# A nanobody against a Hyphomicrobiales transcriptional regulator

The target is a transcriptional regulator from Hyphomicrobiales, or possibly one domain of it.

Target sequence: MDDELRDFLRHSLRSVWNIELLLLLSRHQGRAWTAGDLVRELRASDLVVSQGVEGLQQAGLIIAGTDGSYRYSPVTPDLDRLVQQLERVYRERPSTVTKALFSSPTDKLSTFADAFRLKKD

The binder is a nanobody, numbered sequentially along its chain rather than by an antibody scheme.

Starting sequence: QVQLVESGGGSVQPGESLRLSCQASGRIISKFSMAWYRQAPGKQRELVARILTDGKINYGDSAWGRFTISRDNTRNTVYLQMTSLNVEDTAVYYCNGFKFSSRGSPSYYQYWGRGTQVTVSS

Predicted structure:
């Protein structure tokens, strides 16, 4: 996984639920989804979906329609390219993606913990 | 820092046309995806039109066929040409700029204007 995709995961997405929500919408471009549809399709809570669509809108990845539905609409070509890369990596190597999210805490704390414990495997 | 100032709003009758302008200051907008949003009382803010950095245009549901977004990078200005206006187009119209940098800190910047009122009434 290159550094650009890792930064995108850590700064713009930050959770597996946000990845799942984003990739559902990006695979069905042109389709608008209500919050209820998203809850059912992802088998997620109302709270997870409401927080997820808010976050994805702020990151410039989706938009709300006049009827309150949501659809994939990246605001820059770079965002669209990164989403397409993410779809491929997540499909082929999902643990690589989830590990990148889990290791995203402040680099100082991660670096300190690694230095203190010394890696054995 | 980017400051966005909308102009061109006002009161018009149904069927008339109006052109909104958004003047950017502080930074060159050619690196930004630029958009117009609107918000009517009691409703969510909605996308009207967006023009991406590569020139691709996205129109919101309410704007299709009636509104045209354009940008003039030499004047650092974005326009929204609105035609065939109706009462449902009454709203505050906001200019928006979005810049994404995957390596930036922060990775994205978003700027809003203060809005310009458009009122369509008979």
């Amino acid at each position: 996984m290159d550094d650009e995709l890792r930064d995108f995961l850590r700064h713009s997405l930050r959770s597996v639920w946000n990845i799942e929500l984003l990739l559902l919408l990006s695979r069905h471009q042109g389709r608008a989804w209500t919050a209820g549809d998203l809850v059912r399709e992802l088998r997620a809570s109302d709270l997870v979906v409401s927080q997820g669509v808010e976050g994805l809108q702020q990151a410039g990845l989706i938009i709300a329609g006049t009827d309150g539905s949501y659809r994939y609409s990246p605001v820059t070509p770079d965002l669209d390219r990164l989403v397409q890369q993410l779809e491929r990596v997540y499909r082929e190597r999902p643990s690589t993606v989830t590990k990148a999210l889990f290791s995203s805490p402040t680099d100082k704390l991660s670096t300190f913990a690694d230095a203190f414990r010394l890696k054995k495997d | 820092q980017v400051q966005l100032v909308e102009s061109g709003g006002g009161s018009v009758q149904p069927g008339e046309s109006l052109r909104l302008s958004c003047q950017a200051s502080g930074r060159i907008i050619s690196k930004f995806s630029m958009a117009w949003y609107r918000q009517a009382p009691g409703k969510q803010r909605e996308l009207v039109a967006r023009i991406l950095t590569d020139g691709k245009i996205n129109y919101g549901d309410s704007a299709w066929g009636r509104f045209t977004i354009s940008r003039d990078n030499t004047r650092n200005t974005v326009y929204l040409q609105m035609t065939s206006l109706n009462v449902e187009d009454t709203a505050v119209y906001y200019c928006n700029g979005f810049k994404f940098s995957s390596r930036g800190s922060p990775s994205y910047y978003q700027y809003w204007g203060r809005g310009t009122q458009v009122t369509v009434s008979s």

The site on the target combines helical residues, including Glu4, Phe8, Gln58, Ala59, Leu79 and Leu82, with a loop running from Ser73 to Thr76. Nothing here has been measured: all structures and effects are predicted.

## The CDR3 loop

Q: Is Phe100Ile harmful or helpful?

A: Very harmful, according to the prediction. The binder's Phe100 packs against target Thr76, Asp78, Leu79 and Leu82, whereas the mutant has no reliable binding pose. Isoleucine is also hydrophobic, but it is shorter and branched, and probably cannot cover this patch as a flat ring does.

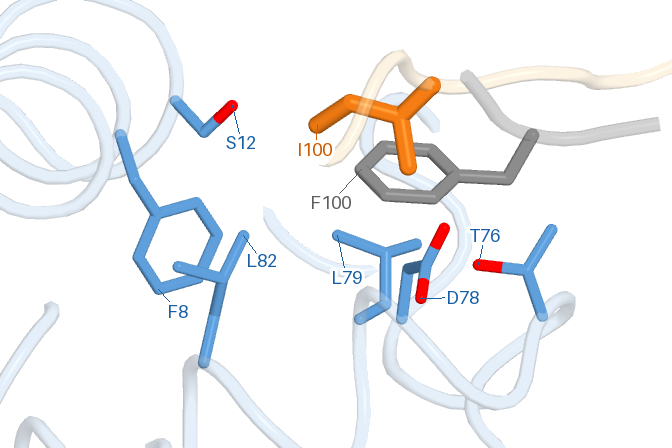
Phe100Ile near target Thr76, Asp78, Leu79 and Leu82, with the old side chain in gray, the new one in orange and target residues in blue. Dashes in these pictures mark polar contacts in a single prediction; the text follows the consensus of the predictions, so the two can differ.

Q: Is Tyr108Met expected to be affinity-enhancing or affinity-reducing?

A: It is expected to be strongly reducing. The binder's Tyr108 rests against target Gln58 and Ala59, and with methionine the complex cannot be modelled with confidence. A flexible chain replaces a ring and its hydroxyl, but the original contacts alone do not explain so large a loss.

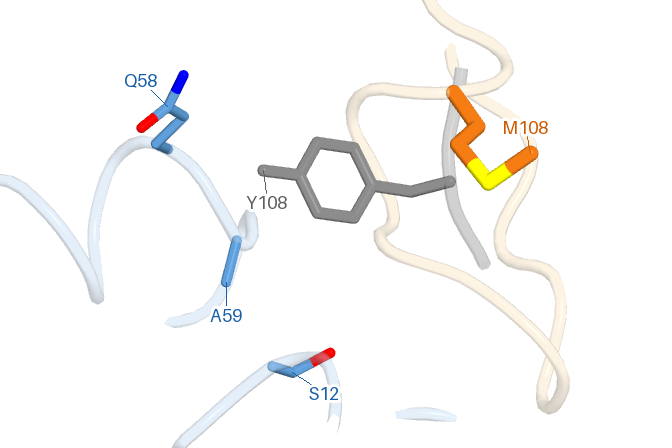
Tyr108Met beside target Ser12, Gln58 and Ala59.

Q: Gain, loss or no change from Phe100Thr?

A: A large predicted loss, again without a dependable pose. Threonine is small and partly polar, so it seems poorly suited to replace the ring against target Leu79 and Leu82. The starting sequence remains the best design so far.

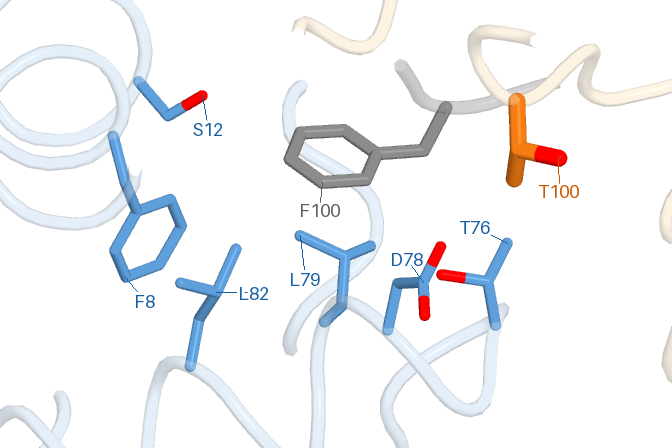
Phe100Thr laid onto the earlier design's pose, near target Phe8, Leu79 and Leu82.

Q: Is the Ser102Gly/Gln110Met mutant predicted to bind less well than the best design so far?

A: Yes, much weaker binding is predicted. The binder's Ser102 packs against and hydrogen-bonds to target Glu4, while its Gln110 has no lasting contact. The mutant finds no convincing pose. Glycine removes the hydroxyl and may loosen the loop, but either substitution could be responsible.

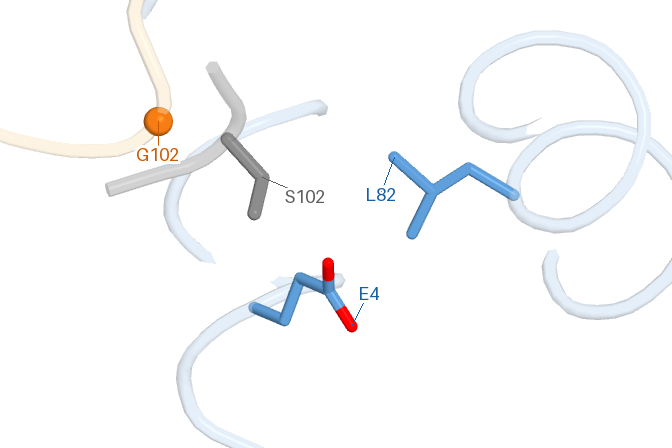
Ser102Gly laid onto the earlier design's pose, near target Glu4 and Leu82.

## CDR1 and the aromatic residues of CDR3

Q: How does Ser33Thr compare with the best design so far?

A: It is predicted to outperform it. In CDR1, the binder's Ser33 hydrogen-bonds to the backbone of target Val75. Threonine keeps that bond and also packs against the valine, probably through its extra methyl group. This appears to outweigh the binder's Phe100 losing touch with target Thr76. Ser33Thr is carried forward.

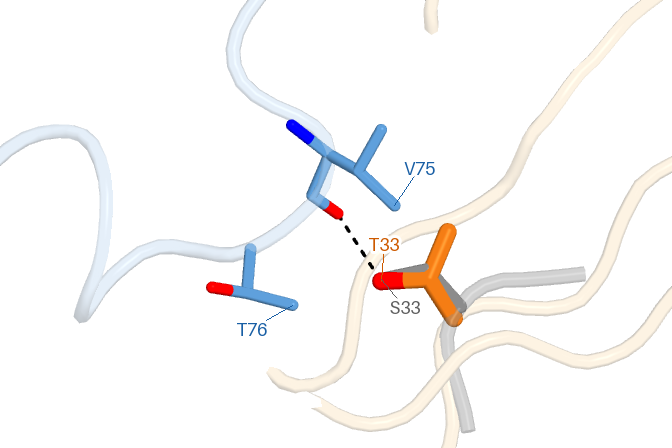
Ser33Thr beside target Val75 and Thr76.

Q: Is Phe100Trp harmful or helpful?

A: Neither, the prediction suggests. Tryptophan preserves the binder's packing on target Leu79 and Leu82, reaches Phe8 and Asp78, and hydrogen-bonds to Glu4. Other contacts shift both ways: the binder's Phe98, for example, trades target Gly60 for Thr76 and Leu79. Taken with isoleucine and threonine, this suggests that position 100 needs an aromatic ring, with no benefit from a larger one. Phenylalanine stays.

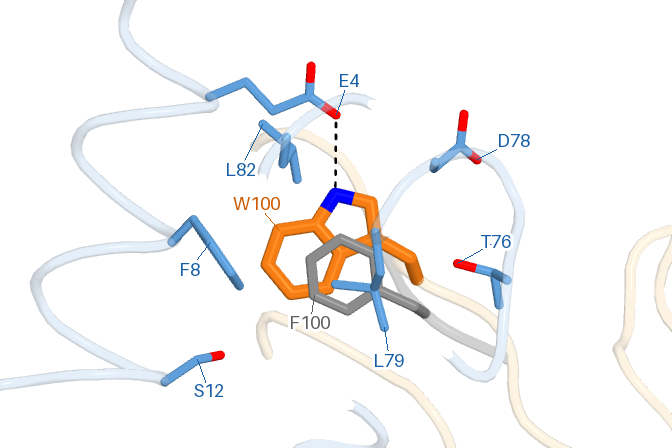
Phe100Trp among target Glu4, Phe8, Asp78, Leu79 and Leu82.

Q: Is Tyr108Lys expected to be affinity-enhancing or affinity-reducing?

A: It is expected to be neither. The binder's Tyr108 now hydrogen-bonds to the backbone of target Gln58 as well as packing on Gln58 and Ala59, and lysine keeps none of this. The binder's Ser102 exchanges its bond to target Glu4 for a backbone bond to His11, Arg103 loses a salt bridge to target Asp7, and Phe98 gains packing on target Thr76 and Leu79. The rearrangement may compensate, though the contacts do not reveal why lysine is tolerated when methionine, in the starting design, is not. Tyrosine stays.

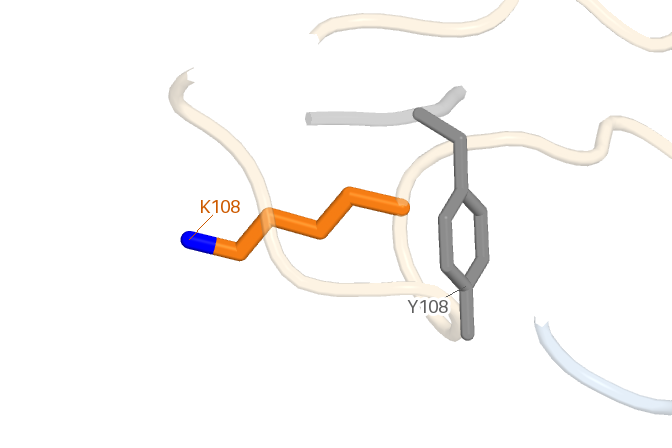
Tyr108Lys with the old binder laid onto the new pose, where no target residue is close enough to be drawn.

Q: Gain, loss or no change from Phe98Tyr?

A: No real change is predicted. The binder's Phe98 packs on target Gly60 and Val75, and tyrosine on Val75 and Thr76. Both rings cover the valine, and the added hydroxyl finds no hydrogen-bond partner on the target, which may explain the tie. The substitution is not kept.

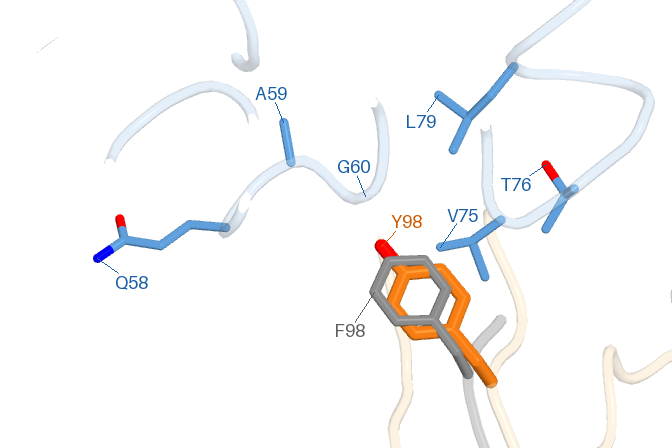
Phe98Tyr near target Gly60, Val75 and Thr76.

## The middle of CDR3

Q: Is the Pro106Ser mutant expected to bind less well than the best design so far?

A: Yes, weaker binding is expected. Neither proline nor serine makes a persistent target contact here, so the effect is probably indirect. Proline restricts the backbone and may help hold CDR3 in shape. With serine, the binder's Arg103 loses its salt bridge to target Asp7, although packing on target Ile63 and Thr76 appears elsewhere. Proline stays.

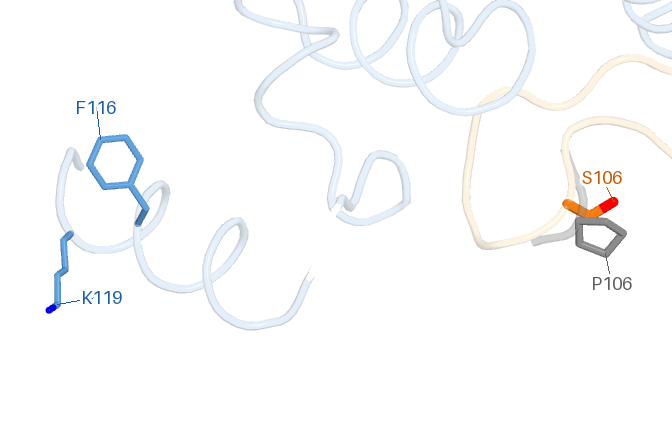
Pro106Ser with target Phe116 and Lys119.

Q: How does Arg103Gly compare with the best design so far?

A: It is predicted to underperform it. The binder's Arg103 forms a salt bridge with target Asp7, which glycine only grazes. Losing a positive charge beside this acidic stretch of helix, extra loop flexibility, or both could account for the decline. Arginine stays.

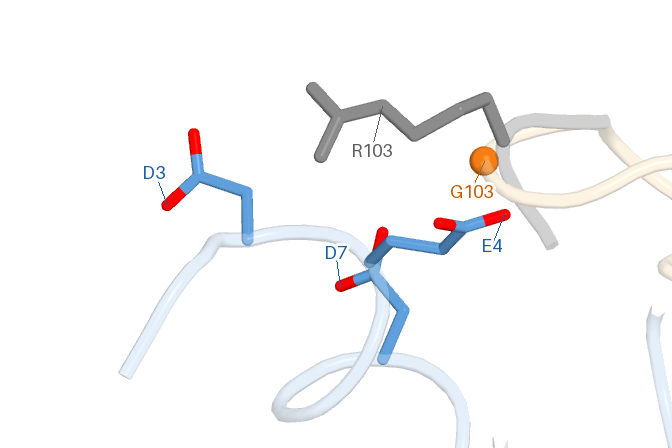
Arg103Gly facing target Asp3, Glu4 and Asp7.

## CDR1 and CDR2 alongside CDR3

Q: Is Thr33Ile/Tyr108His harmful or helpful?

A: Very harmful, by prediction. The binder's Thr33 bonds to the backbone of target Val75, and its Tyr108 to that of target Gln58, but the mutant has no trustworthy pose. Isoleucine lacks threonine's hydroxyl, and histidine has a shorter reach than tyrosine. Their effects cannot be separated, and neither is kept.

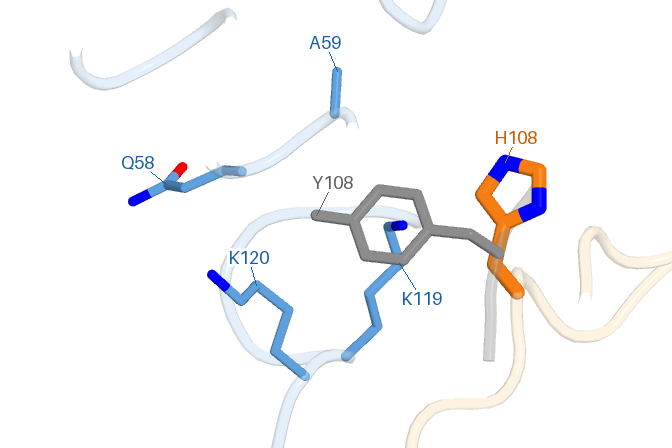
Tyr108His laid onto the earlier design's pose, near target Gln58 and Ala59.

Q: Is Asn58His/Gln110Lys expected to be affinity-enhancing or affinity-reducing?

A: It is expected to be enhancing. In CDR2, the binder's Asn58 only brushes target Ser73 and Pro74, whereas histidine hydrogen-bonds to Ser73. In CDR3, lysine replaces a glutamine with no regular contact and bonds to the backbone of target Gln58. The binder's Tyr108 also gains a bond to target Ser12, and Phe98 gains packing on target Thr76 and Leu79.

The gain comes even though the binder's Arg103 loses its bridge to target Asp7, so that particular pairing seems dispensable. Both new side chains plausibly help by reaching polar partners, but neither can be credited alone. Both are carried forward with Thr33.

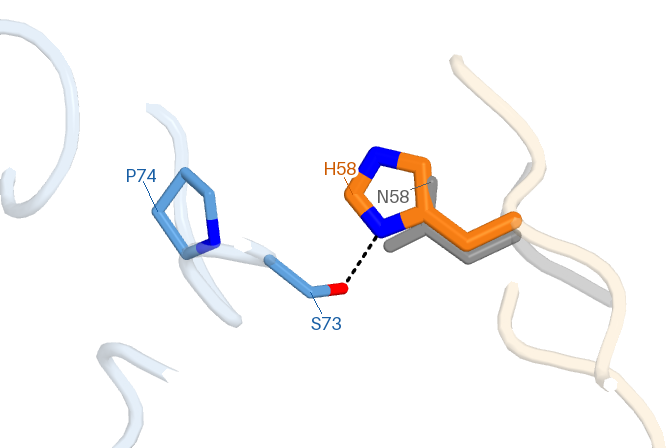
Asn58His beside target Ser73 and Pro74.

Q: Gain, loss or no change from Asp54Leu?

A: A large predicted loss. The binder's Asp54, in CDR2, packs on target Pro77. Leucine might seem a natural partner for proline, yet no credible pose emerges. The contact does not explain this, though aspartate may support the turn of the loop or suit a partly exposed position. It is retained.

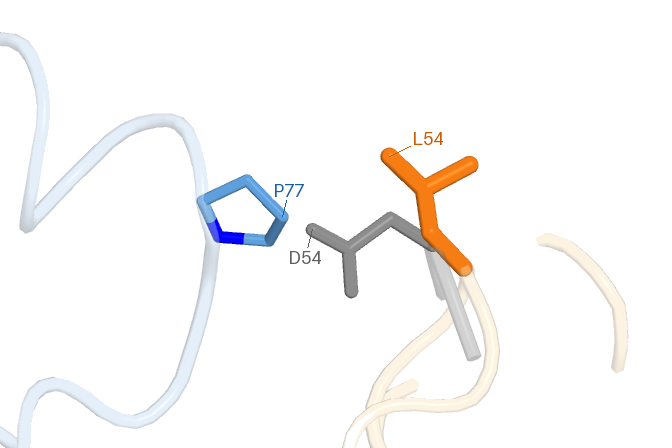
Asp54Leu next to target Pro77.

Q: Is the Gly104Pro mutant predicted to bind less well than the best design so far?

A: No, it is predicted to bind better. Glycine and proline alike make only glancing contact with target Asp7, but their neighbors in CDR3 change. The binder's Arg103 now packs against target Glu4 and forms a salt bridge with it, and Phe100 reaches target Phe8. Proline probably stiffens the loop in a shape that presents these side chains well. It is carried forward.

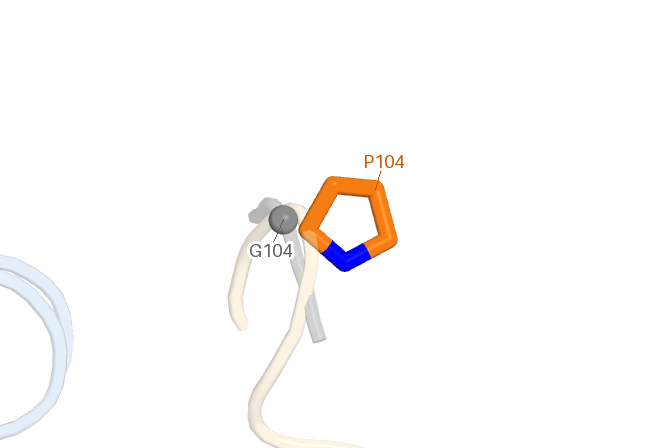
Gly104Pro, with no target residue close enough to be drawn.

Q: How does His58Tyr/Arg103His compare with the best design so far?

A: It is predicted to underperform it. Tyrosine at binder position 58 loses the hydrogen bond to target Ser73. Histidine at 103 still packs on target Glu4 but, being mostly uncharged, forms no salt bridge. The binder's framework Asp61 also loses its bonds to target Thr66, while moving away from the like-charged Asp67. Either substitution could drive the decline, and neither is kept.

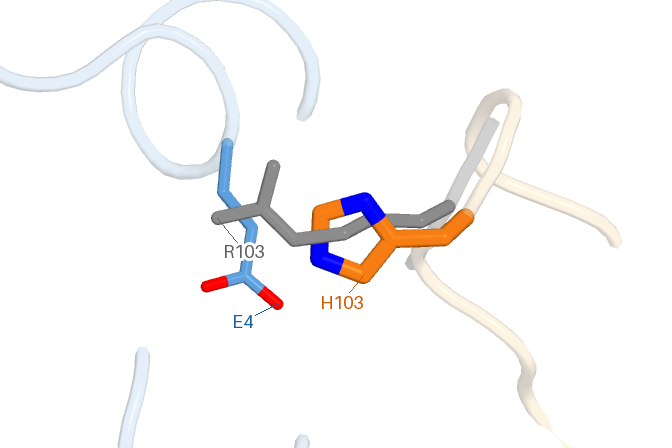
Arg103His beside target Glu4.

## The whole interface

The best design overall is Ser33Thr/Asn58His/Gly104Pro/Gln110Lys. It has a confidently modelled interface and is predicted to bind far better than the starting nanobody.

Final sequence: QVQLVESGGGSVQPGESLRLSCQASGRIISKFTMAWYRQAPGKQRELVARILTDGKIHYGDSAWGRFTISRDNTRNTVYLQMTSLNVEDTAVYYCNGFKFSSRPSPSYYKYWGRGTQVTVSS

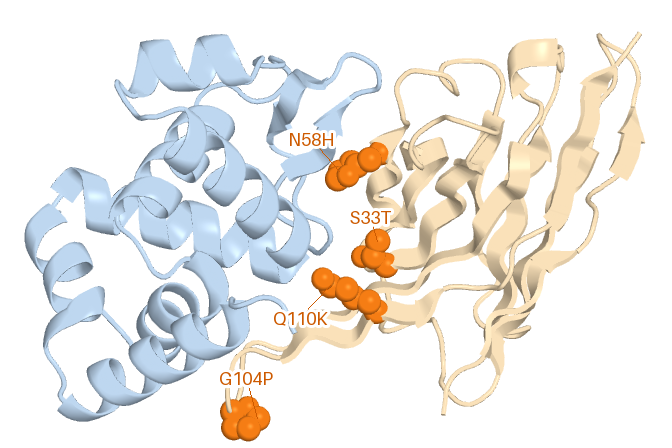
The final complex, with the target in pale blue, the binder in pale orange and side chains that differ from the start as orange spheres.

The predictions favor an aromatic ring at binder position 100, against target Phe8, Leu79 and Leu82, and accept either phenylalanine or tyrosine at 98, over target Val75. At 33 they prefer threonine, which both bonds to and packs on that valine.

Around this core they favor polar partners: the binder's Ser102 and Arg103 for target Glu4, His58 for target Ser73, and Lys110 for target Gln58. The evidence for Ser102, His58 and Lys110 comes only from paired substitutions. Prolines at binder positions 104 and 106 are preferred, probably for the shape they give CDR3, and Asp54 and Tyr108 are worth keeping, although lysine is tolerated at 108.

The predictions argue against smaller, non-aromatic side chains at binder position 100, leucine at 54, methionine at 108, glycine at 103 and serine at 106.